Designing a minibinder for nucleoside 2-deoxyribosyltransferase

The target is nucleoside 2-deoxyribosyltransferase, an enzyme that moves deoxyribose between nucleobases.

Target sequence: MTTFKPRVFISGPMTGIEYFNYPAFHHAAYQLEAEFSIISPAHRDNGMPLQPPSAGSEKPWTYYMRDSLRKLMEADCIFMLPGWETSRGAQIEHHLAELLDIKVINPNILGGSDEDS

Starting binder, 83 residues: MSKKFIAAALFIYQLVVKEDGSDAKEIKKKIKKAIKKALKKVGGDPKALKKALKEFYKESKDFTEEDEEEVMELLEEVEEEEQ

A model of the two together, with the target as the first chain:
């Protein structure tokens, strides 16, 4: 009867990657949107994808981290993109999720159903 | 390096929860709960956490001396409660 989707925050490396790694965020969102409402730095509040920012218009990283935490406080879980282990921002977001008791979801959970059919 | 990211997370958390309109007592409770989790992540070493917090504070322009002092005072309160 009632269909509601838990909110998932997508976290991963952005700095130094082509297009700020937005394609990886968009791809993950596409895989997750069947079960989750998407929260992502590469998406608008309504779930529509964003264009990556122009070079040279960056703000202090604490600005982005404060924005991330506000979004994390609305999330039910967090999904970590590949490469997050070497990204300062993604590592801080992982620590923030732990401070908030936000569950880390595993990509294998989503992919396993394709194998079983 | 991990301790620096834990310190960063604490200060960011402090800033955001203070914006949320909760009364001062509830804000203090939320920050102390986060400090307890951060202490666990540094192996229960309050000296290590204090050092990381001071180092992060020096690197950031987003925080006042009052913000740093508040976190330090709350950390000391947590230490006393866990004895």
């Amino acid at each position: 009867m009632t269909t509601f989707k838990p909110r998932v925050f997508i976290s991963g490396p952005m700095t130094g990657i082509e297009y700020f790694n937005y394609p990886a965020f968009h791809h993950a969102a596409y895989q997750l949107e069947a079960e989750f409402s998407i929260i992502s730095p590469a998406h608008r509040d309504n779930g529509m994808p964003l264009q990556p920012p122009s070079a040279g218009s960056e703000k202090p990283w604490t600005y982005y981290m404060r924005d991330s935490l506000r979004k994390l406080m609305e999330a039910d879980c967090i999904f970590m993109l590949p490469g997050w282990e070497t990204s300062r921002g993604a590592q801080i977001e992982h620590h923030l999720a732990e401070l908030l008791d936000i569950k880390v979801i595993n990509p294998n959970i989503l992919g396993g159903s394709d194998e079983d059919s | 390096m991990s301790k620096k990211f834990i310190a960063a997370a604490l200060f960011i958390y402090q800033l955001v929860v203070k914006e949320d309109g909760s009364d001062a007592k509830e804000i203090k409770k939320k920050i102390k709960k986060a400090i307890k989790k951060a202490l666990k992540k540094v192996g229960g070493d309050p000296k290590a956490l204090k050092k990381a917090l001071k180092e992060f504070y020096k690197e950031s322009k987003d925080f006042t001396e009052e913000d740093e002092e508040e976190v330090m005072e709350l950390l000391e309160e947590v230490e006393e409660e866990e004895q």

The site is mostly helical, spanning target residues Trp61 to Met73 and Arg88 to Leu100, plus Asp101 in a loop. It mixes hydrophobic side chains with polar and charged ones. All structures and binding outcomes here are computed, and none comes from an assay. Each design is made from, and compared with, the best one so far, called the parent. Changes always refer to binder residues.

1. What does D62Y, in a binder loop, do? Prediction: Binding is much weaker. The parent's Asp62 hydrogen-bonds to target Thr62, and a bulky aromatic ring may be unable to take over that short polar link. The variant has no reliable pose, so its contacts are unknown.

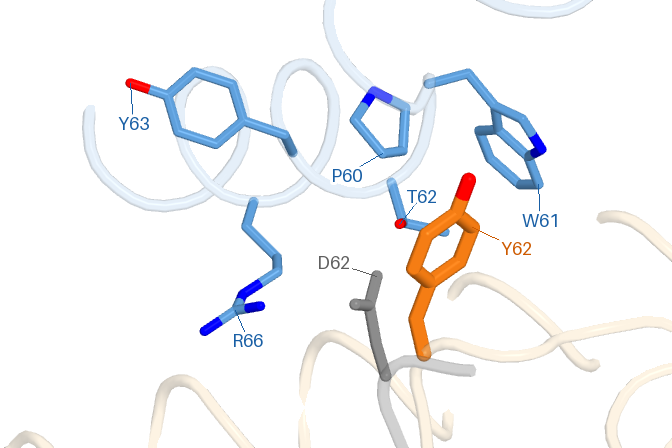
D62Y overlaid on the parent's pose near target Trp61, Thr62 and Arg66, with the old side chain gray, the new one orange and target residues blue. These views use one predicted model apiece and draw its polar contacts as dashes; the text counts only contacts that most of the models share.

2. How does K37T, in helix 2, fare? Prediction: The modelled interface deteriorates. Binder Lys37 rests against target Leu99 and forms a salt bridge with Asp101. The short, neutral threonine still touches Leu99 but loses the bridge, which probably explains the decline.

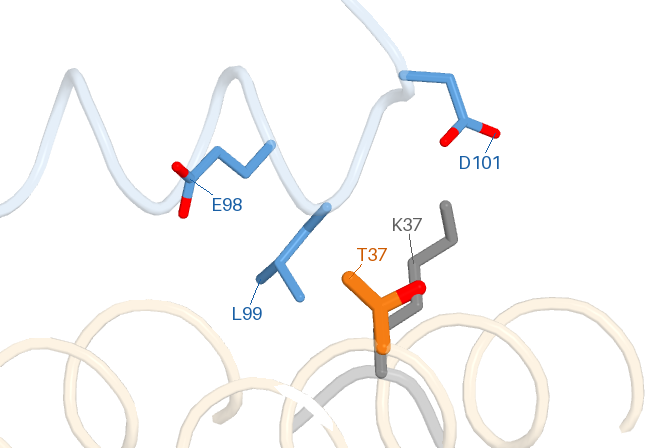
K37T with target Glu98, Leu99 and Asp101.

3. What follows from A8F in helix 1? Prediction: Affinity decreases. Binder Ala8 sits against target Ile92, where there may be too little room for a phenyl ring. With the binding mode now uncertain, crowding is only an inference.

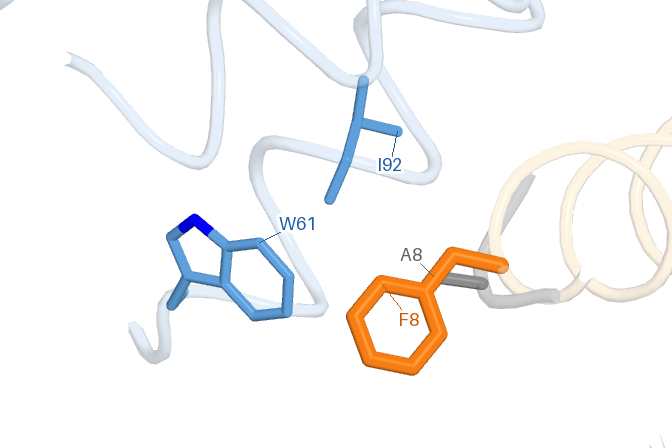
A8F with target Trp61 and Ile92.

4. What is the effect of V16M, farther along helix 1? Prediction: Binding is weaker. Binder Val16 lies against target Arg66 and Leu69. Methionine is also hydrophobic, but its long, flexible chain may fit less well than a compact, branched one. The model does not settle where it goes.

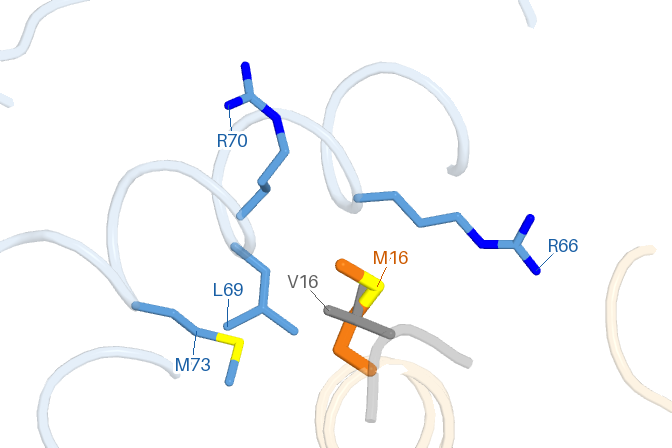
V16M with target Arg66, Leu69, Arg70 and Met73.

5. What happens with D62K in the loop? Prediction: Affinity decreases sharply, and the binder cannot be placed reliably. Lysine replaces the carboxylate that hydrogen-bonds to target Thr62 with a positive charge. Since tyrosine also fares badly, losing aspartate may matter more than what replaces it.

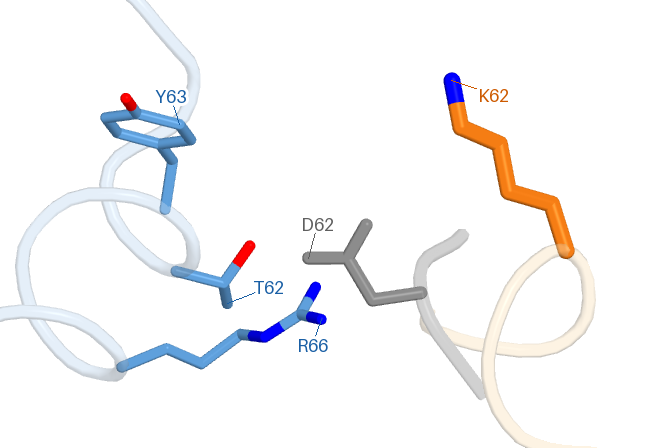
D62K laid onto the parent's pose, with target Thr62, Tyr63 and Arg66.

6. How does L15M/E19Q/F56L, in helices 1 and 3, compare? Prediction: The modelled interface deteriorates. In the parent, Leu15 touches target Arg66, Glu19 forms salt bridges with Arg66 and Arg70, and Phe56 meets Trp61. Glutamine removes a charge and leucine removes a ring, but the pose is unresolved and no single change can be blamed.

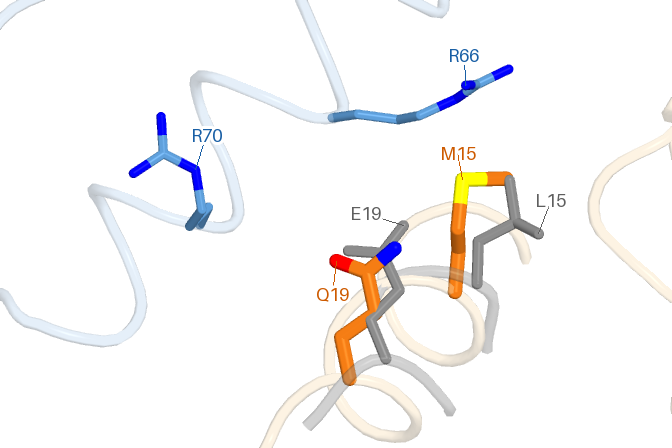
E19Q and L15M with target Arg66 and Arg70.

7. What does E19W do in helix 1? Prediction: Binding is weaker. Tryptophan cannot reproduce binder Glu19's salt bridges with target Arg66 and Arg70. No dependable pose emerges, but the result suggests that these arginines prefer a negative partner to a large ring.

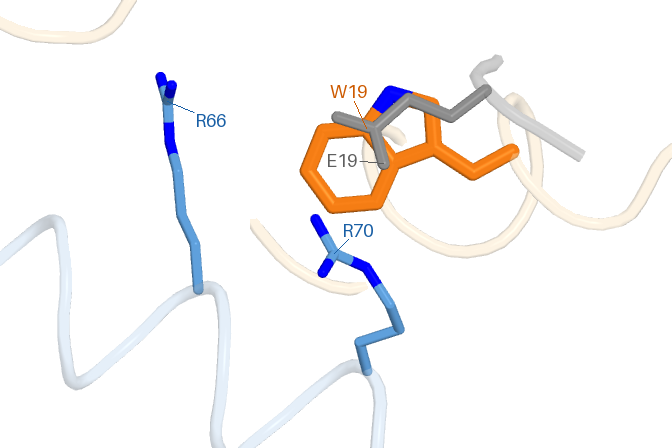
E19W with target Arg66 and Arg70.

8. What comes of I12Q/L15W/K41S, in helices 1 and 2? Prediction: Affinity decreases greatly, leaving the new contacts undetermined. The parent's Ile12 nestles against target Met65, Arg66 and Leu69, with Leu15 beside Arg66. Its Lys41 hydrogen-bonds to target His95 and pairs with Glu98. A polar amide on a hydrophobic patch, extra bulk or the lost charge could each contribute.

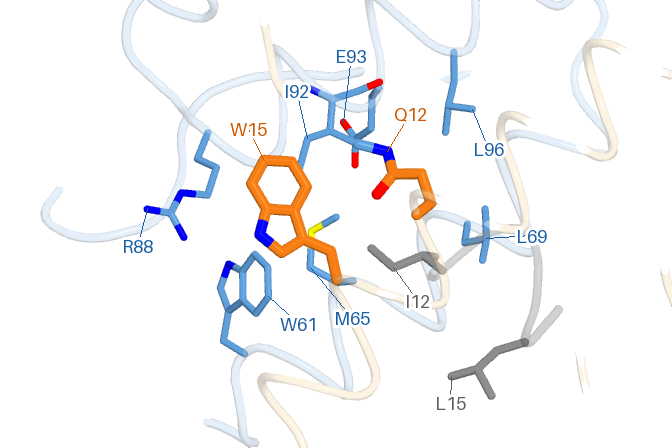
I12Q and L15W with target Trp61, Met65, Leu69 and Ile92.

9. How does the binder respond to F5M/L15Y/D62A, in helix 1 and the loop? Prediction: The modelled interface deteriorates badly. The parent's Phe5 covers target Arg88, Gln91 and Ile92, and Leu15 touches Arg66. Alanine cannot make Asp62's side-chain hydrogen bond to target Thr62, a plausible cause given designs 1 and 5, though there is no trustworthy pose to check.

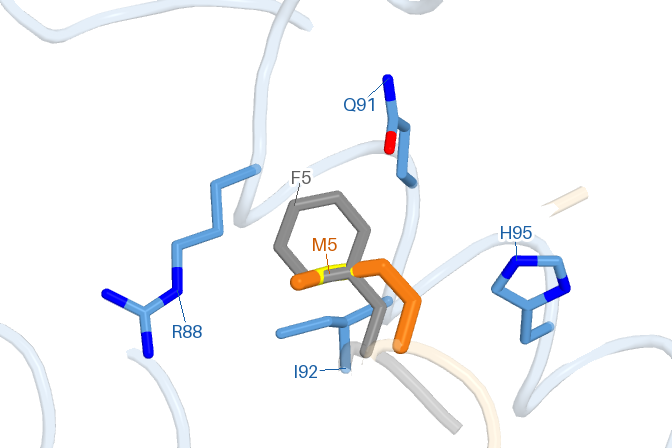
F5M with target Arg88, Gln91, Ile92 and His95.

10. What about A9L/V16M/K37E, in helices 1 and 2? Prediction: Binding is far weaker, with no clear docking arrangement. Leucine adds bulk where binder Ala9 meets target His95 and Leu96, and glutamate puts a like charge where Lys37 pairs with target Asp101. Both may add to the cost that V16M shows alone.

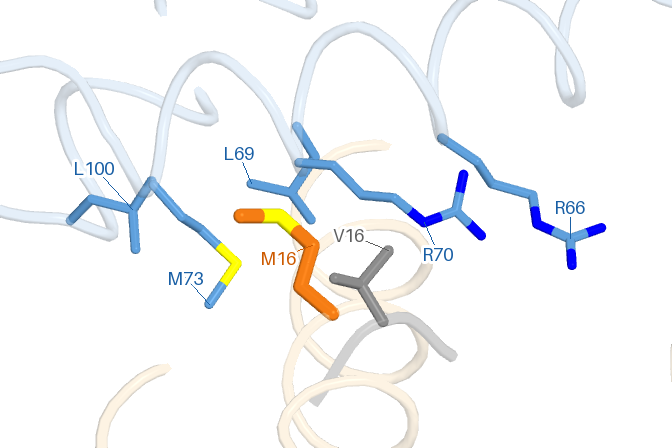
V16M laid onto the parent's pose, with target Arg66, Leu69, Arg70 and Met73.

11. What results from E19D/K41E/F56I, spread over three helices? Prediction: Affinity decreases steeply. Aspartate shortens the reach toward target Arg66 and Arg70, glutamate may repel target Glu98, and isoleucine removes the ring beside target Trp61. The pose is uncertain, and these effects cannot be separated.

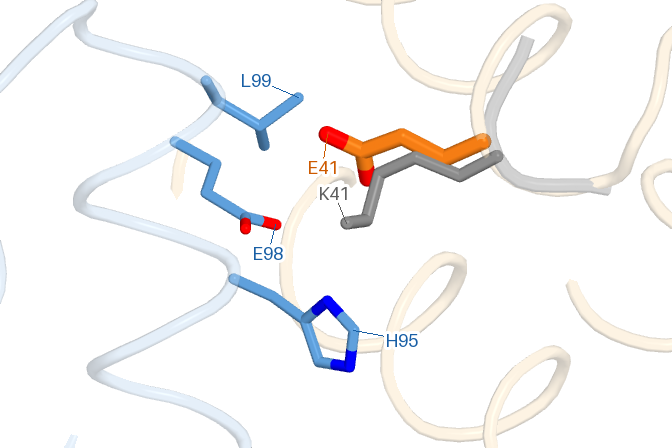
K41E overlaid on the parent's pose, with target His95, Glu98 and Leu99.

12. What does I12Y do in helix 1? Prediction: Binding is much stronger, and this design becomes the parent. Like Ile12, binder Tyr12 touches target Met65 and Leu69, but it trades Arg66 for Trp61, so the ring probably fills this hydrophobic patch better. Binder Tyr13 shifts from target Leu69 to Met73 and Leu96, and Phe5 gains His95. The improvement comes even though binder Phe56 leaves Trp61 and Lys41 loses its hydrogen bond to His95.

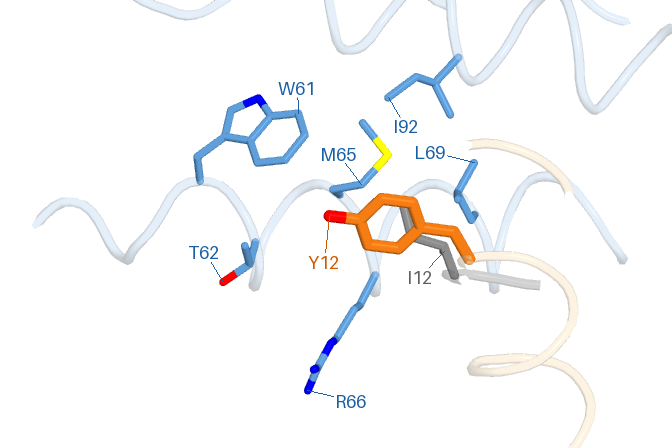
I12Y with target Trp61, Met65, Arg66 and Leu69.

13. How does L15V/F56W/D62L, in helices 1 and 3 and the loop, fare? Prediction: The modelled interface deteriorates severely, and the binder's placement is unclear. In this parent, Leu15 touches target Arg66, Phe56 only grazes Arg88, and Asp62 lies against Thr62. Losing aspartate again accompanies a large decline, but the shorter valine or larger tryptophan may share the responsibility.

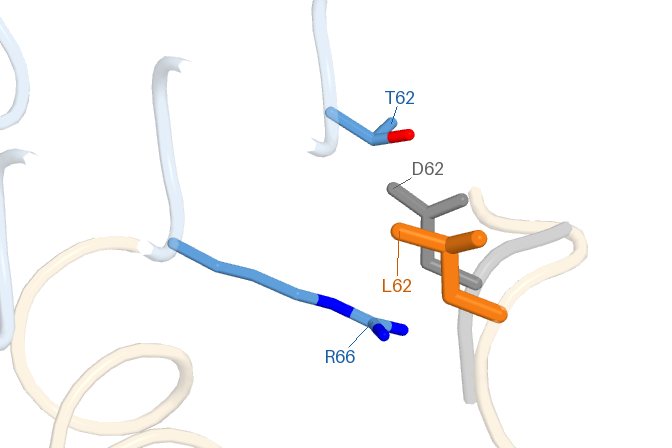
D62L laid onto the parent's pose, with target Thr62 and Arg66.

14. What is the effect of V16I/V17L/I31V, in helices 1 and 2? Prediction: Affinity increases, making this the new parent. Binder Ile16 keeps valine's contacts with target Leu69 and Met73 and adds Arg70, while Tyr12 gains Arg66. Binder Leu17 has less contact with Met73 than Val17, and position 31 has no consistent target contact before or after. Isoleucine, slightly larger yet still branched, is the likeliest contributor, although it is not tested alone.

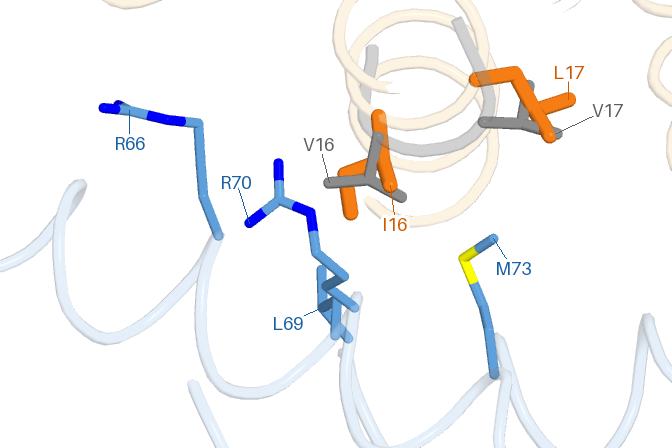
V16I and V17L with target Arg66, Leu69, Arg70 and Met73.

15. What follows from F5N in helix 1? Prediction: Binding is essentially unchanged, so the parent stays. Binder Phe5 lies against target Arg88, Gln91 and His95, whereas Asn5 hydrogen-bonds to Gln91 and touches Ile92. Binder Lys41 recovers its hydrogen bond to His95, and Leu15 loses Arg66. The polar gains may offset the lost packing.

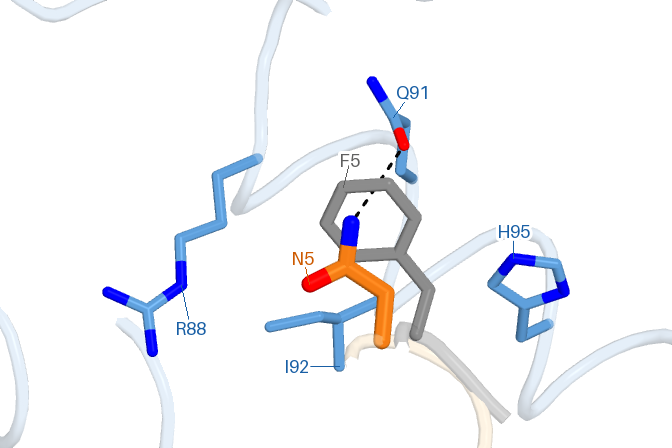
F5N with target Arg88, Gln91, Ile92 and His95.

16. How does F5T/A9F/Y12F, all in helix 1, compare? Prediction: Affinity decreases greatly. Binder Thr5 keeps target Arg88 and exchanges Gln91 and His95 for Ile92. Binder Phe9 adds Ile92 and Leu99 to alanine's contacts, and Phe12 adds Trp61 and Thr62 to tyrosine's. Meanwhile binder Ile6, Ala8 and Leu10 lose His95, Ile92 and Leu99, respectively. The bulk at position 9 may displace the helix, but the contacts do not single out a cause.

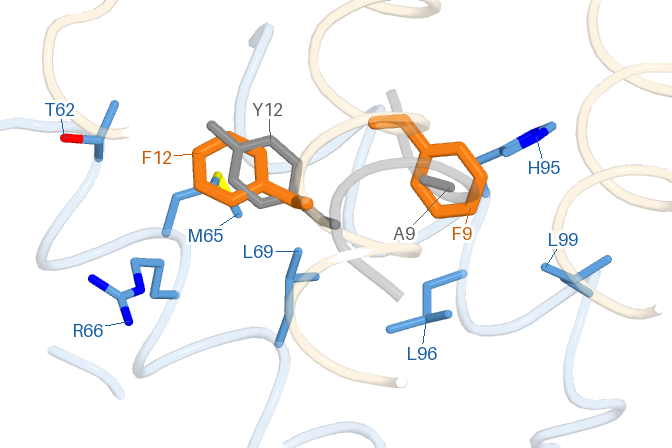
Y12F and A9F with target Met65, Arg66, Leu69, His95, Leu96 and Leu99.

The best overall is design 14, which carries I12Y/V16I/V17L/I31V. Its modelled interface is confident, and its predicted binding is much stronger than that of the starting binder.

Final sequence: MSKKFIAAALFYYQLILKEDGSDAKEIKKKVKKAIKKALKKVGGDPKALKKALKEFYKESKDFTEEDEEEVMELLEEVEEEEQ

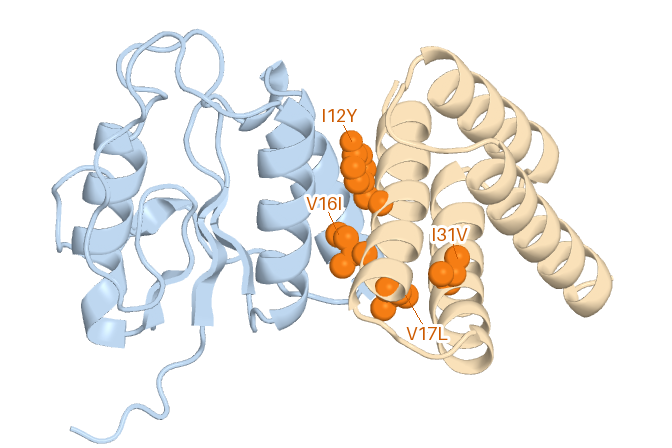
The final complex, with the target pale blue, the binder pale orange and side chains that differ from the start as orange spheres.

For this target, the predictions favor a binder whose first helix covers the hydrophobic surface. Tyrosine at binder position 12, against target Met65, Arg66 and Leu69, has the clearest support. Binder Tyr13 covers Met73, Leu96 and Leu100, and position 16 appears to suit a branched side chain such as isoleucine rather than methionine. Alanine is favored at position 8 and, less certainly, at position 9. Position 5 accepts either phenylalanine or asparagine.

Around this core, the predictions favor complementary charges: binder Glu19 and Asp20 facing the target's Arg66 and Arg70 pair, Lys37 facing Asp101, and Lys41 facing Glu98. They also favor keeping binder Asp62 beside target Thr62, since every design that replaces it has much weaker predicted binding. They argue against removing or reversing these charges and against adding bulk at positions 8 and 9, even when a larger side chain touches more of the target.